Nanobody substitutions against a Morus notabilis disease resistance protein

The target was a disease resistance protein from Morus notabilis, possibly a single domain of it: MPCLHSLKITKCHNLEKLPDFLQMTPLQNLSIKKSKILQRNVRKGTGKEWYKIFHVPNIQINKKYVQKNGVWIQKDESDDGETSSSE

The starting nanobody, numbered sequentially like the target, was: QVQLVESGGGLVQAGGSLRLSCAASGRTSSINLSGWFRQAPGKEREFVAAISIRDGEPYYADSVKGRFTISRDNAKNTVYLQMNSLKPEDTAVYYCAAYVYDPKKKSSEPVAYYWGQGTQVTVSS

The predicted pose of the binder on its target:
Amino acid sequence: MPCLHSLKITKCHNLEKLPDFLQMTPLQNLSIKKSKILQRNVRKGTGKEWYKIFHVPNIQINKKYVQKNGVWIQKDESDDGETSSSE
Amino acid sequence: QVQLVESGGGLVQAGGSLRLSCAASGRTSSINLSGWFRQAPGKEREFVAAISIRDGEPYYADSVKGRFTISRDNAKNTVYLQMNSLKPEDTAVYYCAAYVYDPKKKSSEPVAYYWGQGTQVTVSS
Repeated sequence: MPCLHSLKITKCHNLEKLPDFLQMTPLQNLSIKKSKILQRNVRKGTGKEWYKIFHVPNIQINKKYVQKNGVWIQKDESDDGETSSSE
Repeated sequence: QVQLVESGGGLVQAGGSLRLSCAASGRTSSINLSGWFRQAPGKEREFVAAISIRDGEPYYADSVKGRFTISRDNAKNTVYLQMNSLKPEDTAVYYCAAYVYDPKKKSSEPVAYYWGQGTQVTVSS
């Protein structure tokens, strides 16, 4: 029974890992903001935690989509999509 | 609707190899990610490996990196898990899973998650 559709994680500066249950949770939306360790750990291809969220069709990091409608959004070649939010 | 059928499980000695298959049928064009999970008796189901159907990019749990390889054959709608250097702690029921997301639907539509019935892998010492 899919009771959880969206998850927001913000200002979790020391958070390194996501709960294991997320890999089996049919989330539609995930937003991670101002959580630099976690942001690096969920990077596609290099992050240890990416596999827990790669199924989520809509993923934002610092208000920028990295995956939208199940389609990976290619960013520039730098290692992050956000160094400091101007928001 | 998607149906998943696993095969290839069995009994093998430690150090041996097995290859699991997961054949998908039904509305398979909507599958965007497939993977393998496992569950040993008395333990929670845990992630093993997954592969993106579109780009073929694989992902592995740390406990299986270097020993297991996931691959796909989109023409057969089948995902494979090659398991090498098997250990007794790899003993579990292995489940295939598929995530279905239809990009033509609005983002408010539910993501569907489908499971197979499981195949037993037993690694004797």

All structures and binding outcomes here were in silico predictions from a model's assessment of the interface, not measurements.

The first mutant, Y99F+Y101D+S107N, scored below the starting design. These CDR3 substitutions removed a hydroxyl, exchanged an aromatic ring for an acid and replaced a serine with a larger amide. Neither sequence could be placed reliably on the target, so contacts offered no explanation. The starting sequence remained the working design.

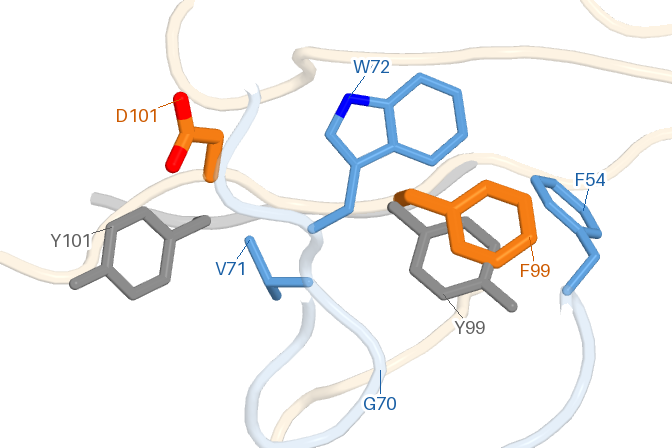
Y101D and Y99F near target F54, G70, V71 and W72, with the old binder laid onto the new pose; old side chains are gray, new ones orange and target residues blue. Throughout, dashed lines are the polar contacts of just the one model drawn; the description keeps to bonds found in a majority of the models.

With Y59K+Y99F, the modelled interface deteriorated. A CDR2 tyrosine became a flexible, charged lysine, alongside the same hydroxyl removal in CDR3. The binding position was again uncertain, leaving the cause unknown, and neither substitution was kept.

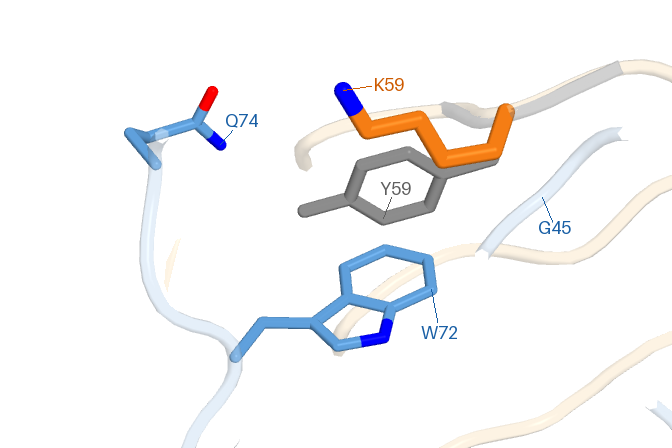
Y59K near target G45, W72 and Q74, with the old binder overlaid on the new pose.

V111Q scored about level with the working design and was not adopted. It made a hydrophobic CDR3 position polar, but a tie between two designs without a defined binding mode said little about what that position needed.

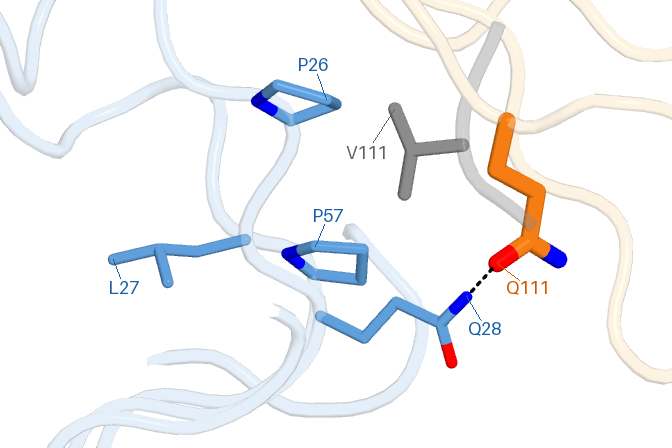
V111Q with target P26, L27, Q28 and P57.

Y99F+P110K improved the modelled interface and became the working design. The nanobody now had a credible position, with two CDR3 contacts from the new residues: F99 lay against target P26, H55 and P57, and K110 against target Q28. A nonpolar ring suits proline and histidine surfaces, while replacing a proline frees the backbone and might have let the loop settle. Y99F had also appeared in both losing mutants, however, and neither substitution was tested alone.

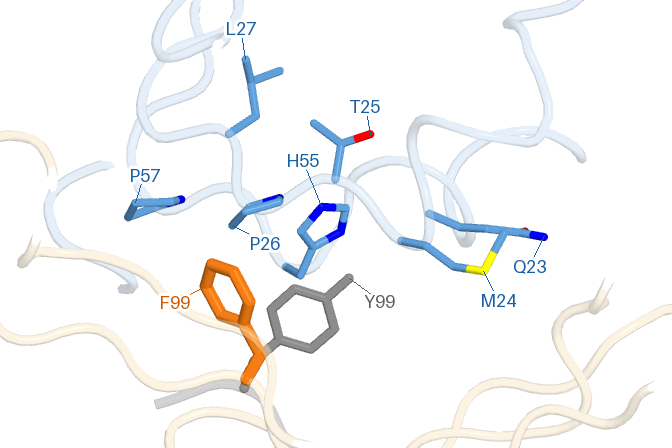
Y99F with target Q23 through L27, H55 and P57.

S52V+Y101V+Y113F scored far below the working design and was discarded. Binder S52, in CDR2, had made no consistent contact. In CDR3, Y101 had rested on target P57 and N69 and hydrogen-bonded to N69, while Y113 had covered target Q23, M24, T25 and H55 and bonded to the Q23 backbone. The mutant could no longer be placed reliably. Losing a ring and two tyrosine hydroxyls together may have been too much, but no single cause was isolated.

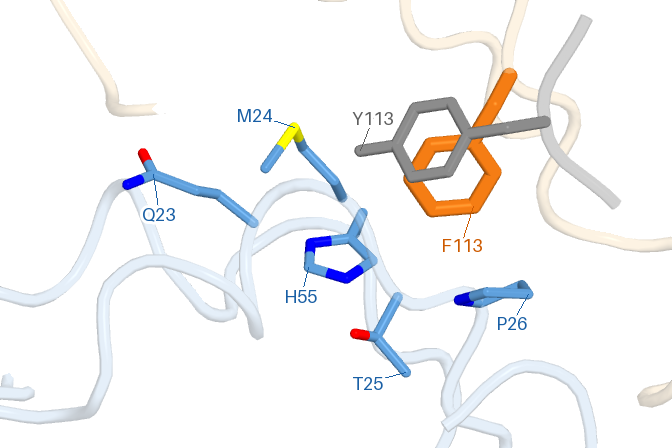
Y113F with target Q23, M24, T25, P26 and H55.

L33N+S52K+Y113L scored above the working design and replaced it. In CDR1, L33 had touched target F54 and H55, whereas N33 kept only F54. The long K52 reached where serine had not, hydrogen-bonding to target Q67 and the G70 backbone. L113 gave up the tyrosine's hydrogen bond and settled on target M24 and P26, nonpolar partners suited to leucine. Binder V111 also gained target L27, although F99 lost target P57. The credit could not be divided, but the bond from position 113 was evidently dispensable in this combination.

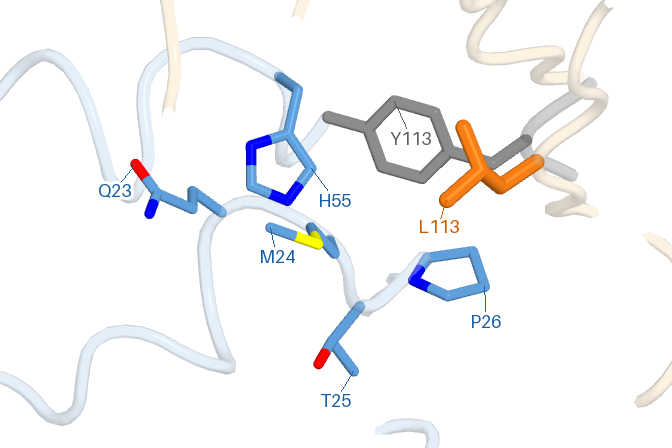
Y113L with target Q23, M24, T25, P26 and H55.

The modelled interface deteriorated with V111G, so valine was retained. In CDR3 it had nestled among target P26, L27, Q28 and P57, whereas glycine only grazed Q28. New contacts from binder F99 and Y101, including a hydrogen bond from Y101 to target N58, did not compensate. This single substitution suggested that valine usefully filled the space by the two prolines, although glycine may also have loosened the loop.

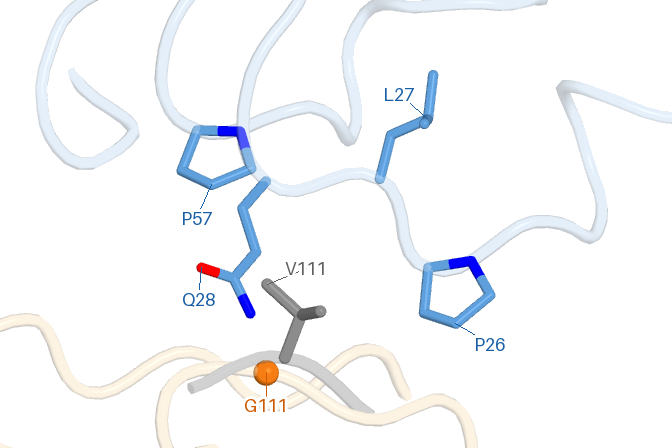
V111G with target P26, L27, Q28 and P57.

N33P+V111L scored well below the working design and was dropped. Binder N33 had touched target F54 and V111 had occupied its site by the prolines, but the mutant had no dependable binding mode. Proline could have distorted CDR1, or the longer leucine could have fitted poorly despite being hydrophobic. The pair did not distinguish these possibilities.

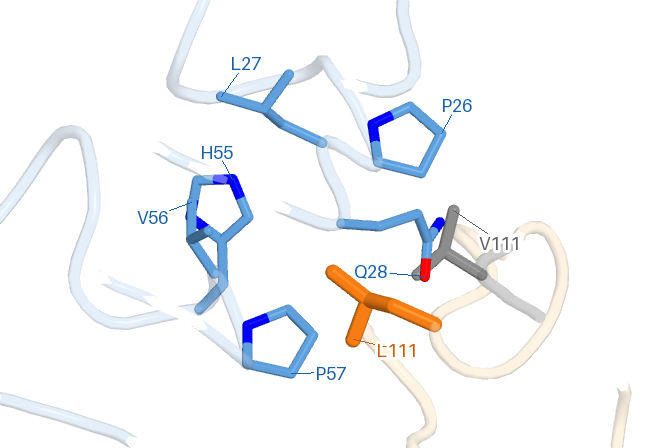
V111L with target P26, L27, Q28, H55, V56 and P57.

Y101L left the modelled interface about as good as before and was not carried forward. Leucine kept the tyrosine's contact with target P57 but lost N69, including the hydrogen bond. Elsewhere, binder F99 gained target M24, K52 gained target F54, and framework F47 moved from target F54 to Q23. A sizeable hydrophobic side chain seemed sufficient at position 101 in this arrangement, perhaps helped by those adjustments.

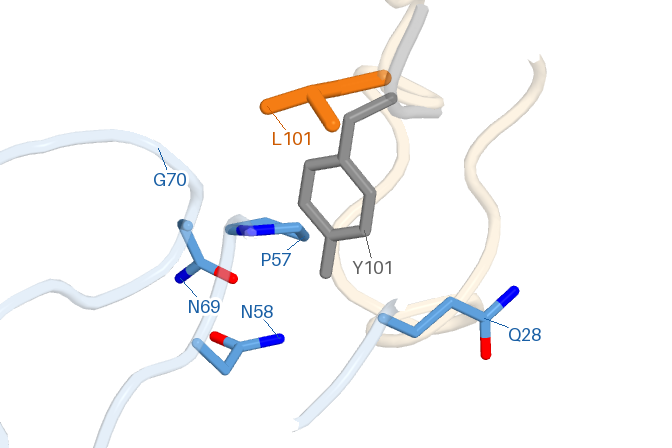
Y101L with target Q28, P57, N58, N69 and G70.

K52E also scored roughly level, and the working design kept its lysine. The bonds to target Q67 and G70 gave way to a salt bridge with target K44, a hydrogen bond to target W50 and contact with target F54. Binder D55 also paired with target K44, while binder E57 lost that partner and Y101 lost its bond to target N69. Position 52 thus tolerated either charge, apparently because each found different partners.

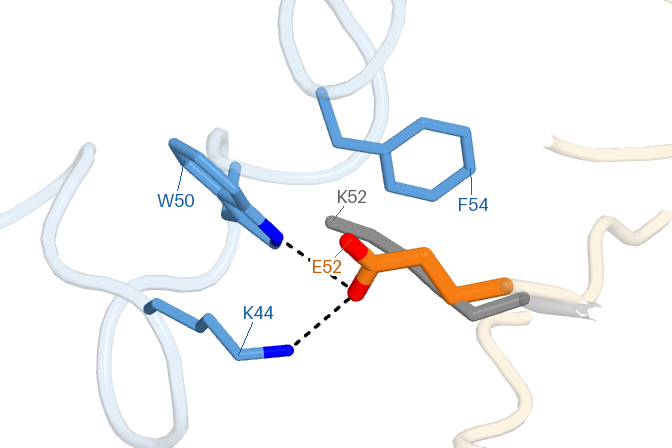
K52E with target K44, W50 and F54, with the old binder overlaid on the new pose.

Under Y59K+S108N+V111K the modelled interface deteriorated sharply, and the mutant was set aside. Binder Y59 had lain against target W50 and F54, V111 had sat by the target prolines, and S108 in CDR3 had lacked a regular partner. No convincing complex remained. Charges at two largely hydrophobic contacts were a plausible cause, since burying lysine costs it its surrounding water, but the individual effects were unknown.

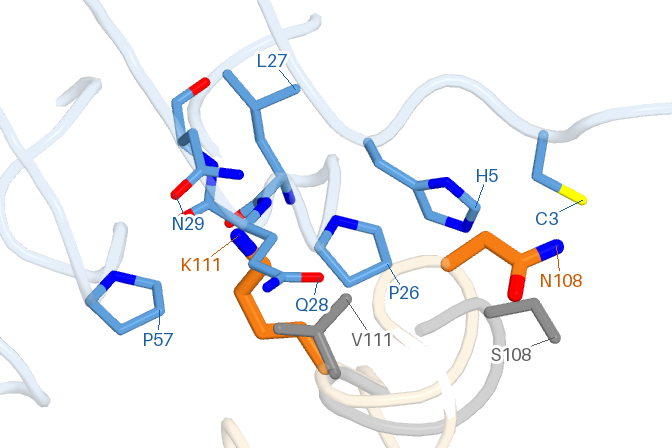
V111K and S108N near target C3, H5, P26 through N29 and P57, with the mutant overlaid on the earlier design's pose.

E109V scored above the working design and was carried forward. The CDR3 glutamate had had no stable target contact, whereas valine leaned against target N69 and hydrogen-bonded to it through the backbone. The whole nanobody shifted: binder Y59 gained target Y51, F47 moved from target F54 to Q23, and K52 exchanged its bond to target Q67 for contact with F54. Valine's side chain cannot hydrogen-bond, so it may have helped by favoring an extended backbone and removing an unpaired charge.

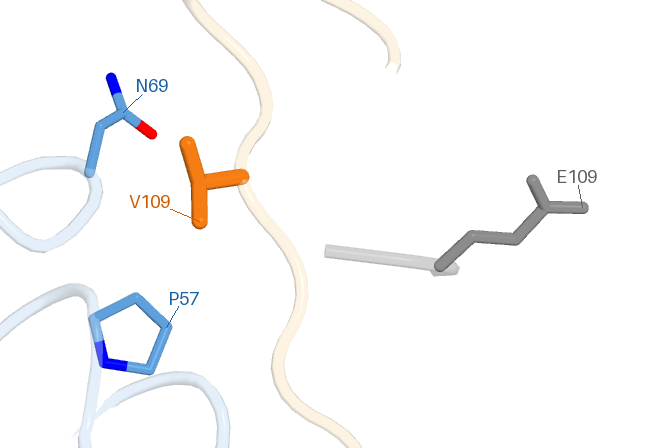
E109V with target P57 and N69, with the old binder overlaid on the new pose.

P103Y made no appreciable difference to the modelled interface and was not kept. Neither residue engaged the target consistently from this CDR3 position, so the added aromatic ring apparently had nothing to work against.

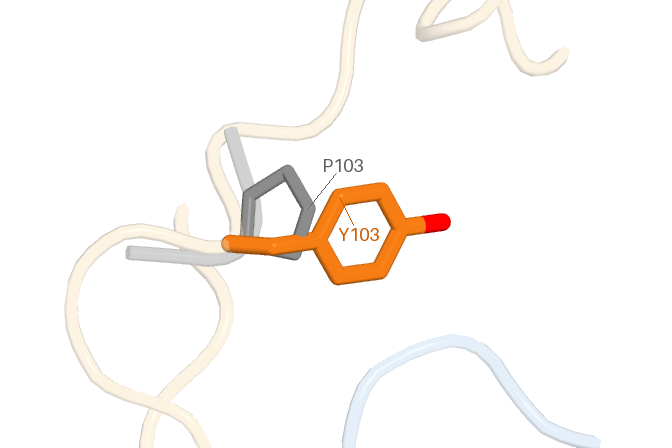
P103Y, with no target residue close enough to be drawn.

Y101Q+S107N scored far below the working design, which stayed unchanged. Since the shift, binder Y101 had lain against target H55, P57 and G70 and hydrogen-bonded to the H55 backbone. Glutamine merely brushed target N69 and G70. Binder S107 had made a backbone bond to target N69, but N107 made no lasting contact, and V109 lost its own bond to N69 as well. Either substitution could have unseated this stretch of CDR3, and gains around CDR2 did not offset the loss.

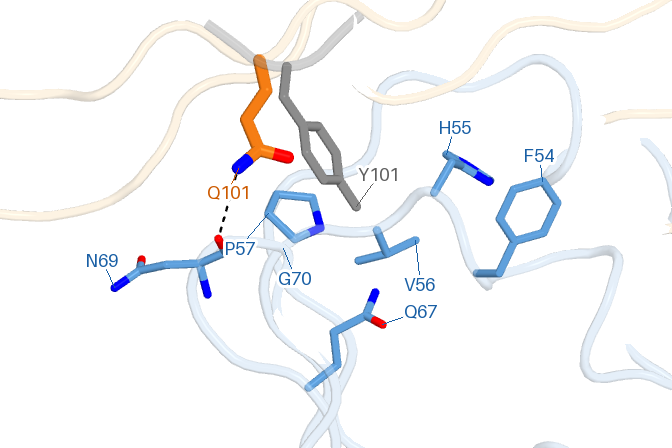
Y101Q with target F54 through P57, Q67, N69 and G70.

The modelled interface deteriorated greatly with Y101S+A112F, and both substitutions were rejected. Serine retained none of the tyrosine's contacts with target H55, P57 and G70. Next to V111 in CDR3, F112 only skimmed target P26, as alanine had. The lost packing at position 101 was the more visible explanation, consistent with leucine's earlier tolerance, although the bulky phenylalanine could also have disturbed the loop.

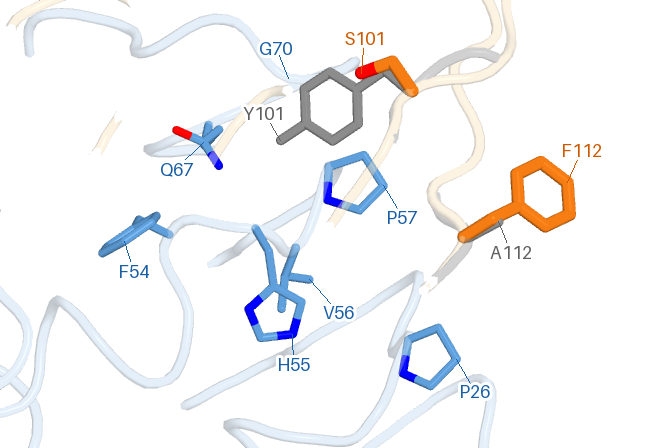
Y101S and A112F with target P26, F54 through P57, Q67 and G70.

N33I+V111Y scored far below the working design and was not adopted. Binder I33 added target H55 to the existing F54 contact. Y111 kept valine's contacts with target P26 and P57 and its backbone bond to Q28, extended over L27, Q28 and H55, and bonded to the H55 backbone. Yet binder F99 lost target Q23 and M24, and Y59 lost target Y51. The larger residues may have pushed other parts of the interface apart, so extra local contacts did not mean stronger predicted binding.

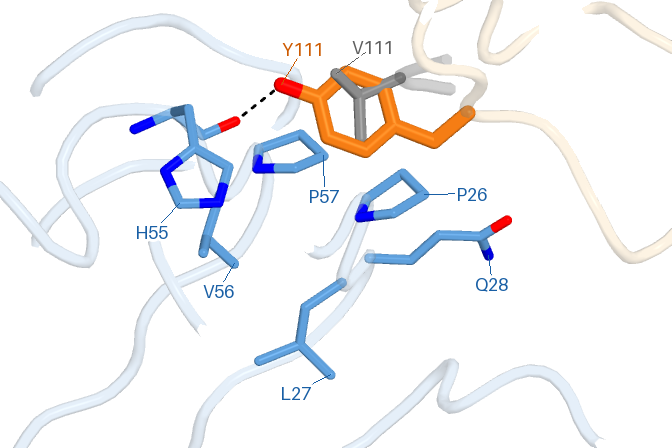
V111Y with target P26, L27, Q28, H55, V56 and P57.

The best design overall carried L33N+S52K+Y99F+E109V+P110K+Y113L and scored far above the start, with a moderately confident predicted interface: QVQLVESGGGLVQAGGSLRLSCAASGRTSSINNSGWFRQAPGKEREFVAAIKIRDGEPYYADSVKGRFTISRDNAKNTVYLQMNSLKPEDTAVYYCAAFVYDPKKKSSVKVALYWGQGTQVTVSS

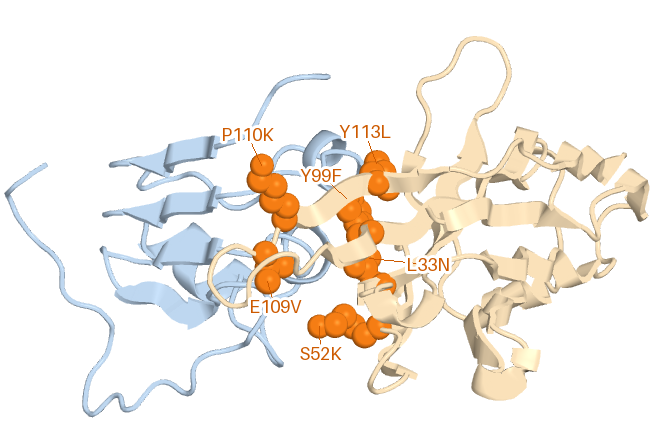
The whole final complex, with the target pale blue, the binder pale orange and side chains differing from the start as orange spheres.

For this target, the predictions favored hydrophobic coverage of the stretch from Q23 to P26 and the loop from F54 to P57. CDR3 supplied much of it, with an aromatic F99 across target Q23 to P26 and H55, a compact V111 between target P26 and P57, and an aliphatic L113 on target M24 and P26. Binder position 101 appeared to need a large side chain against target P57: tyrosine served, and leucine matched it before the shift. Backbone hydrogen bonds from binder S107 and V109 to target N69, and from V111 to target Q28, secured the loop, with valine preferred to glutamate at position 109.

Around this center, binder Y59 offered an aromatic ring to target W50, Y51 and F54, while N33 and K52 also touched F54. Framework residues F37, R45 and W115 gathered around target M24, and F47 met target Q23 and Y51, though none of these four was varied. Binder position 52 accepted either charge when tested, and tyrosine at 103 added nothing.

The clearest substitution to avoid was glycine at binder position 111. The predictions also disfavored mutants with larger residues there once a binding mode was established, small or polar replacements at 101, lysine at 59 or asparagine at 107, but those warnings all came from combined substitutions and were less certain.